An arginine on a short helix is the landmark of this site: a long, positively charged side chain that several binder residues crowd around at once. It belongs to a (2Fe-2S)-binding protein from a Bacteroidota bacterium, one of a broad class of proteins whose iron-sulfur clusters typically handle electrons. The binder is a nanobody, numbered here straight along its chain. Every structure and every outcome below comes from computer modelling; nothing has been measured at the bench.

Target sequence: MFFKTEVRWYRIYASAEEARARIPLNKAEAITVGGKKICIAHTSEGLFAIQDKCPHNGFSLSQGVCTEDNAIVCPLHRYRFDLRTGRAKSGLGDAGRVYPVESRDDGVYLGMEYTKFSLF

Starting nanobody: QVQLQESGGGLVQPGGSLRLSCAASGRPLSTYIVSWFRQAPGKEREFVAVAEWSEGRLFYADSVQGRFTVSRDDAKNTVYLQMNSLKPEDTAVYYCAIRRSGSSSPSDIYWGQGTQVTVSA

Predicted structure:
């Protein structure tokens, strides 16, 4: 018996074009996926997902803007979080949970890890 | 379980107008995110518009902004795509599609069968 990590994929947009229409470049929107509030950010590098709750102050990251170094800026205290790793650019040790985003032919998907119990 | 039926397509001259309908059975469309897509022969399906009624948010593709308008009639459980100032480039099969808003489970997207719009000089 053991615990196993698996990824569940959620279709969050019906196409990349829909996502871009909803989220202008360097902006973000909040959505609910798998019971969690997620910030979906649109940068020049694509679509990225991070927890919506700012790790520093709890404010909504989706109310912020993206920077050219691929970070989301929390609007309250201007802390920046890297959208690939979730780590604070300041080096203070705060980090937000990030999620993989995939643009597929039939939609844009967000991956969430979960742990399941397995007999094998 | 939801079934979608598009209607209102047809042949129209450039500069003309059409109103497409997407009627649903089973569940109120107001609880879904409703989208319009189109597909021209030999091209990939492309986004036209999306409505998230619960948030009051409507978004349009750049190519149709200012010419197309999404609306709804809750009594008929129907969403409309009003298409004005039509161009030959708007020729396509138009599809409505829905997905759940704020779901805690993987969302499926439900597609209608499509309705043909032809804009011919």

That arginine is the target's R22. In the starting model, the binder's E52 forms a salt bridge with it, while V50 and F59 pack against it. The binder's R57 and R99 also sit close by, like charges that find their partners elsewhere: R57 pairs with the target's E29, and R99 with its E18. Framework residues F37 and F47 cover A14, S15, E17, E18 and A21. On the other side, the binder's third loop (CDR3) lies along the target's strands, with P106 on R8 and Y10, S107 hydrogen-bonded to R11, and I109 on R11 and A14.

Each trial changes the best design so far, the parent.

## Trial 1: F59H

F59 sits in CDR2, where its ring packs on the target's A21 and R22. The mutation puts a histidine there.

Good or bad for binding: F59H?

Prediction: Bad. The variant ranks worse, and the parent stays as it is.

The model finds no placement it trusts for H59, so there are no new contacts to read. Histidine is also a ring, but a smaller and more polar one, which probably suits this greasy packing less well.

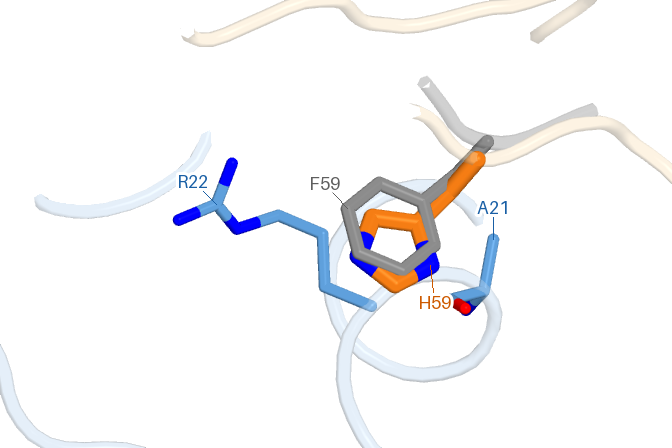
Close-up of F59H, with the old side chain in gray, the new one in orange and the target's A21 and R22 in blue. Throughout, dashed lines are the polar contacts of just the one model drawn; the discussion ignores those that don't recur across predictions.

## Trial 2: F59Y

The same F59, packed on the target's A21 and R22, now becomes tyrosine: the same ring plus a hydroxyl group.

Had the designers chosen F59Y, would the binder have held onto the target more firmly?

Prediction: No, less firmly. The parent is kept.

Y59 still packs on both A21 and R22, so the contacts don't explain the drop. The added polar group may be unwelcome here, but that is only a guess.

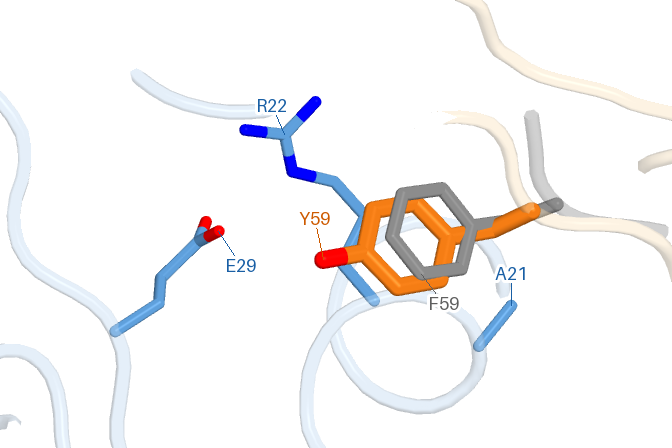
Close-up of F59Y, with the target's A21, R22 and E29.

## Trial 3: I109Y

I109 lies near the end of CDR3, and its compact, greasy side chain packs on the target's R11 and A14. The mutation brings in a much larger aromatic residue.

Before I put I109Y on the order sheet, tell me: does it hurt binding to the target?

Prediction: Yes, binding suffers, and by a large margin. The parent remains.

No reliable placement emerges for Y109 of the binder. The likeliest reason is size: tyrosine needs more room than isoleucine took.

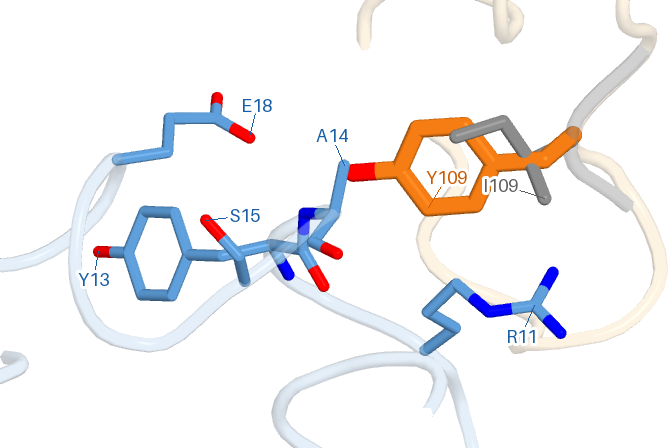
Close-up of I109Y laid onto the earlier design's pose, with the target's R11, Y13, A14, S15 and E18.

## Trial 4: G102A

G102 is in the middle of CDR3, with only a marginal brush against the target's T32. The mutation adds a single methyl group.

Is the G102A variant worse at binding the target than the running best?

Prediction: No, it is better. G102A is carried forward, so the parent now has A102.

A102 packs on the target's Y10 and V33, and its backbone hydrogen-bonds with the backbone of G34. A small greasy group probably fills space that glycine left empty, and alanine also makes the loop less floppy.

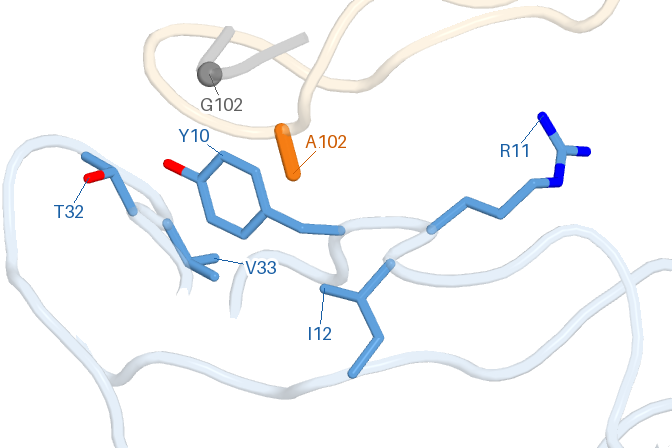
Close-up of G102A, the old binder laid onto the new pose, with the target's Y10, R11, I12, T32 and V33.

## Trial 5: S104L

S104, two positions along CDR3, has only glancing contact with the target's Y10 and G34. The mutation swaps this small polar residue for a larger, greasy one.

Good or bad for binding: S104L?

Prediction: Bad. It ranks worse, and the parent with A102 stays.

L104 does pack on the target's R8 and Y10, and S103 gains a backbone hydrogen bond with R11. In exchange, A102 loses its bond with G34 and S107 loses its bond to R11. The larger side chain may be pushing the loop out of its preferred arrangement.

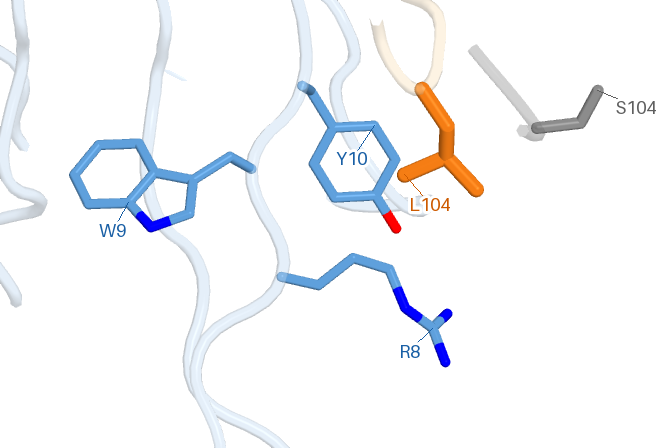
Close-up of S104L, the old binder laid onto the new pose, with the target's R8, W9 and Y10.

## Trial 6: V50A

V50, in CDR2, packs on the target's E18 and R22. The mutation trims it to alanine.

Had the designers chosen V50A, would the binder have held onto the target more firmly?

Prediction: No, far less firmly. The parent is unchanged.

A50 has only slight contact with E18 and none listed with R22. The smaller side chain probably leaves a gap against the helix.

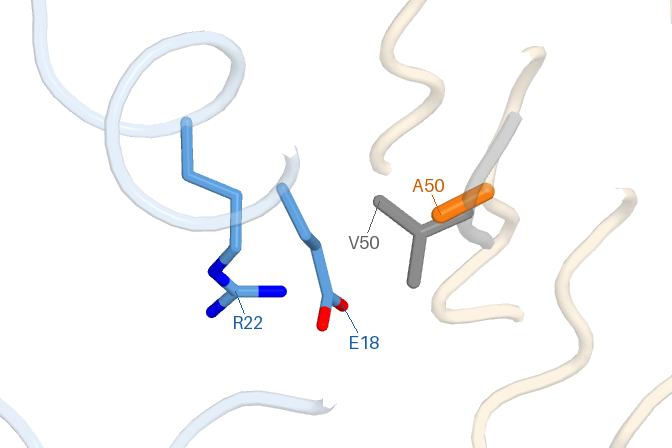
Close-up of V50A, with the target's E18 and R22.

## Trial 7: A102H

A102 is the alanine gained in trial 4, packed on the target's Y10 and V33 and bonded through its backbone to G34. The mutation replaces it with histidine.

Before I put A102H on the order sheet, tell me: does it hurt binding to the target?

Prediction: Yes, binding suffers badly. A102 stays.

The binder shifts in the model. H102 keeps only a light touch on T32, and S107 loses its hydrogen bond to R11. Methyl fits here and histidine does not, which suggests a tight space that rejects bulk.

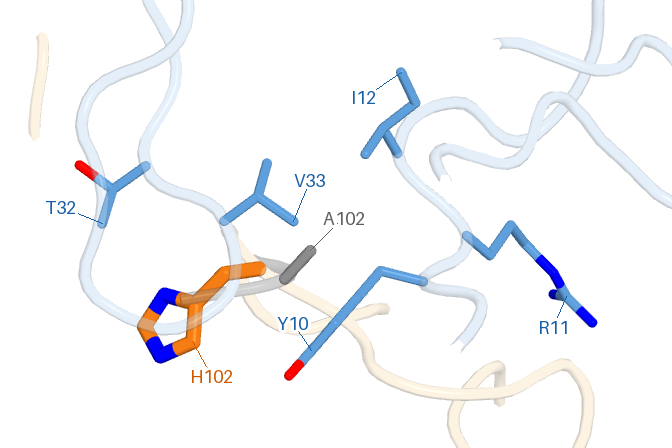
Close-up of A102H, with the target's Y10, R11, I12, T32 and V33.

## Trial 8: F59M

Back to F59, on the target's A21 and R22. This mutation keeps the greasy character but swaps the flat ring for a flexible chain.

Is the F59M variant worse at binding the target than the running best?

Prediction: Yes, it is much worse. The parent keeps F59.

The model offers no dependable position for M59. With histidine and tyrosine also ranked lower, the spot seems to favor a ring that is both aromatic and nonpolar.

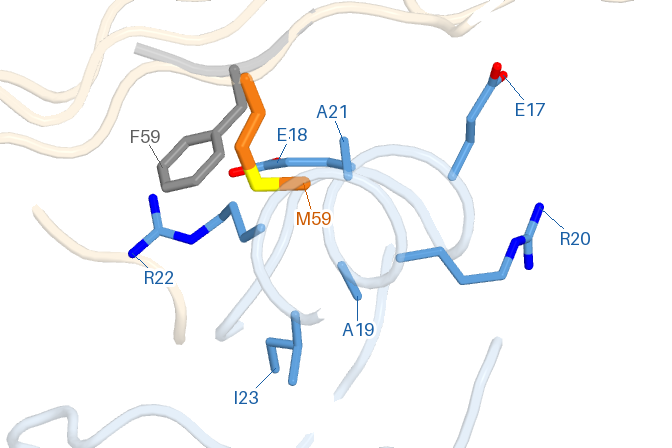
Close-up of F59M laid onto the earlier design's pose, with target residues E17 to I23.

## Trial 9: S107E

S107, late in CDR3, uses its backbone to hydrogen-bond to the target's R11. The mutation introduces a negative charge close to that positive one.

Good or bad for binding: S107E?

Prediction: Bad. It ranks worse, and S107 stays.

E107 has little contact with R11, and no salt bridge appears. Opposite charges nearby are evidently not enough; the longer side chain may simply not be placed to pair.

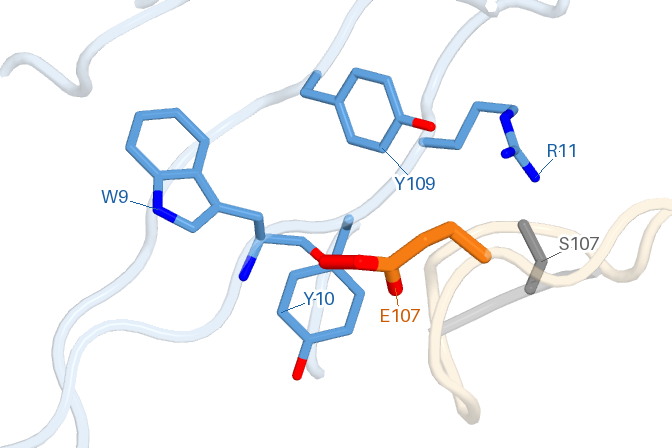
Close-up of S107E, with the target's W9, Y10, R11 and Y109.

## Trial 10: R99Y

R99 opens CDR3 and is busy: it forms a salt bridge with the target's E18, hydrogen-bonds to the backbone of I12 and packs on Y13, despite sitting near the like-charged R22. The mutation makes it tyrosine.

Had the designers chosen R99Y, would the binder have held onto the target more firmly?

Prediction: No, far less firmly. The parent keeps R99.

No pose for Y99 is firm enough to interpret. Tyrosine carries no positive charge, so it cannot replace the salt bridge with E18, a likely part of the loss.

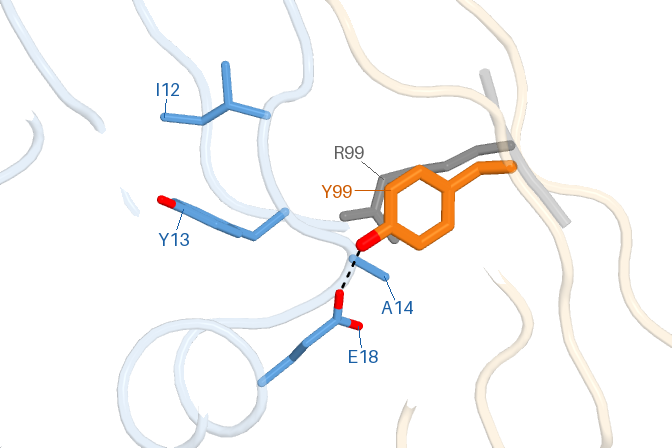
Close-up of R99Y, with the target's I12, Y13, A14 and E18.

## Trial 11: R57M

R57, in CDR2, forms a salt bridge with the target's E29 while sitting near R22. The mutation gives a long but uncharged side chain.

Before I put R57M on the order sheet, tell me: does it hurt binding to the target?

Prediction: Yes, binding suffers heavily. R57 stays.

The model cannot place M57 with any assurance. Removing the charge relieves the crowding with R22, but it also gives up the pairing with E29, and that probably costs more.

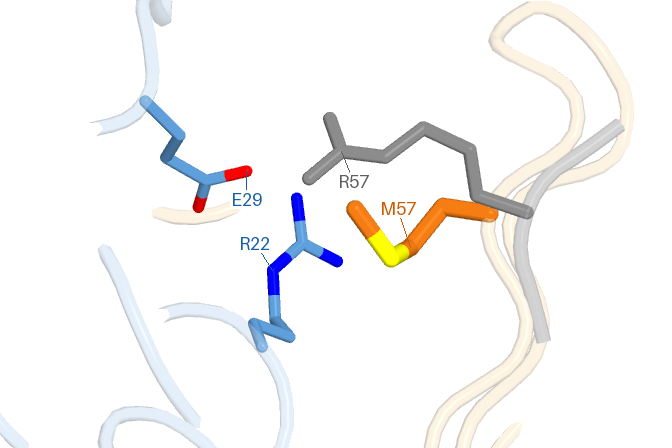
Close-up of R57M laid onto the earlier design's pose, with the target's R22 and E29.

## Trial 12: S103L

S103 sits beside A102 in CDR3. It packs on the target's T32, and its backbone hydrogen-bonds with T32 and G35. The mutation adds greasy bulk.

Is the S103L variant worse at binding the target than the running best?

Prediction: Yes, it is worse. The parent is kept.

L103 gains packing on Y10, I12 and V33, and its backbone bonds with T32 and G34. But A102 loses its packing on V33 and its bond with G34, and S107 loses its bond to R11. The newcomer seems to take space its neighbor was using.

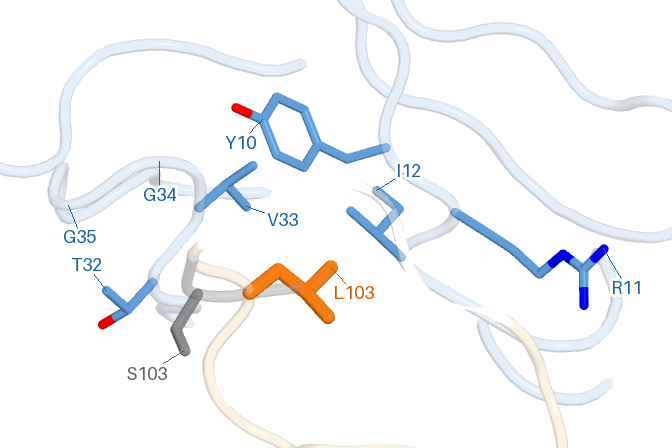
Close-up of S103L, with the target's Y10, R11, I12, T32, V33, G34 and G35.

## Trial 13: R57F

R57 again, paired with the target's E29 and close to R22. This time the replacement is a bulky aromatic.

Good or bad for binding: R57F?

Prediction: Bad, and by a wide margin. R57 remains.

F57 has no trustworthy placement. Like methionine, phenylalanine has no charge to offer E29, so both results fit a need for a positive group here.

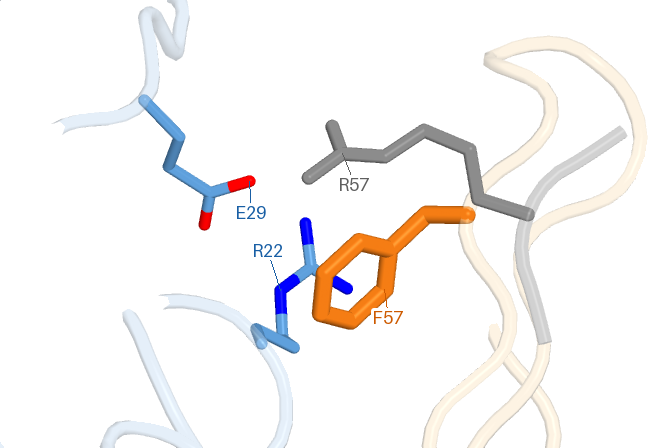
Close-up of R57F laid onto the earlier design's pose, with the target's R22 and E29.

## Trial 14: R99P

R99, with its links to the target's E18, I12 and Y13, now becomes proline, which is short, rigid and uncharged.

Had the designers chosen R99P, would the binder have held onto the target more firmly?

Prediction: No, far less firmly. The parent stands.

Again there is no clear pose to examine. Proline, like tyrosine, cannot pair with E18, and its rigidity may also disturb the start of the loop.

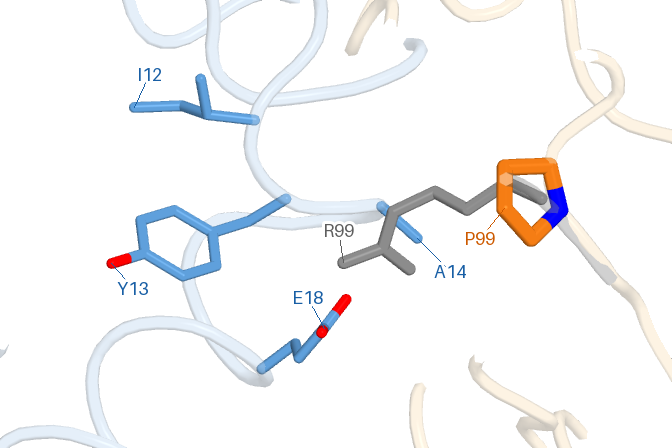
Close-up of R99P laid onto the earlier design's pose, with the target's I12, Y13, A14 and E18.

## Trial 15: S35R

S35, in CDR1, just grazes the target's E18. The mutation installs a long, positively charged side chain near that acid.

Before I put S35R on the order sheet, tell me: does it hurt binding to the target?

Prediction: Yes, binding suffers greatly. S35 stays.

The model settles on no convincing position for R35. A favorable charge nearby does not rescue it; arginine is probably too large for a place that held serine.

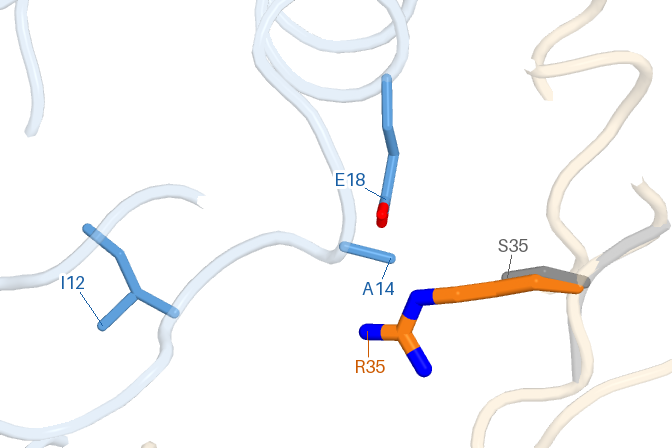
Close-up of S35R laid onto the earlier design's pose, with the target's I12, A14 and E18.

## Trial 16: S107P

S107 still offers its backbone hydrogen bond to the target's R11. The mutation puts a rigid proline there.

Is the S107P variant worse at binding the target than the running best?

Prediction: No, it is better. S107P joins G102A in the parent.

P107 itself makes no lasting contact with the target. Instead, S103 gains a backbone hydrogen bond with R11 and S104 packs on R8 and Y10, while A102 gives up its bond with G34. Proline's stiffness may favor a helpful loop shape, but similar contact changes accompanied the poorer S104L, so contacts alone don't settle it.

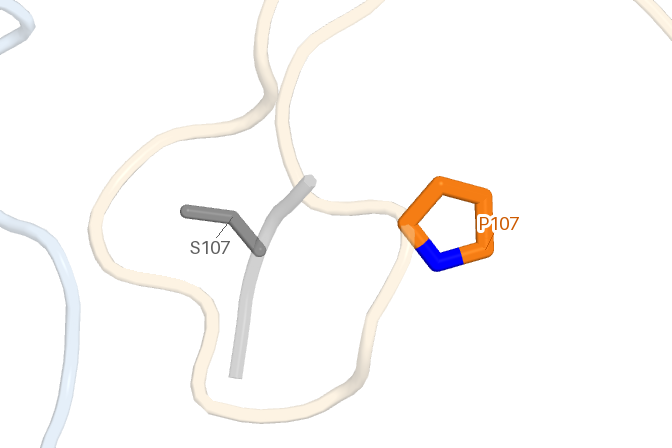
Close-up of S107P, the old binder laid onto the new pose, with no target residue close enough to be drawn.

## The design that comes out on top

The overall best is the starting nanobody with G102A and S107P, predicted to be far better than the start, with moderate confidence in its modelled interface.

Final nanobody: QVQLQESGGGLVQPGGSLRLSCAASGRPLSTYIVSWFRQAPGKEREFVAVAEWSEGRLFYADSVQGRFTVSRDDAKNTVYLQMNSLKPEDTAVYYCAIRRSASSSPPDIYWGQGTQVTVSA

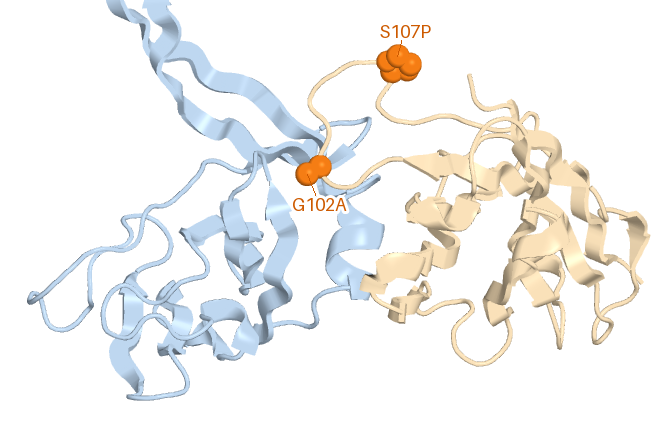
The whole final complex, with the target in pale blue, the binder in pale orange and the side chains that differ from the start as orange spheres.

## What this target wants from a binder

The predictions favor a binder that treats the helix and the strands differently. Against the helix, they favor a nonpolar aromatic at 59, since histidine, tyrosine and methionine all rank lower, and valine rather than alanine at 50. Positive charge looks important at 57, facing the target's E29, and at 99, facing E18; two uncharged replacements fail badly at each. E52 pairs with R22, and F37 and F47 cover the helix end, but none of these three was varied, so their value is inferred from contacts alone.

Along the strands, CDR3 seems to want small residues and a well-set shape. Alanine at 102 is favored over both glycine and histidine, serine over leucine at 103 and 104, and isoleucine over tyrosine at 109. At 107, proline is favored over serine, and serine over glutamate, though the reason is uncertain.

What to avoid, on these predictions, is bulk in tight places, including position 35, and the assumption that more contact means better binding. Leucines at 103 and 104 gain packing and still rank lower. Nor does an opposite charge placed nearby guarantee a salt bridge, as S107E shows.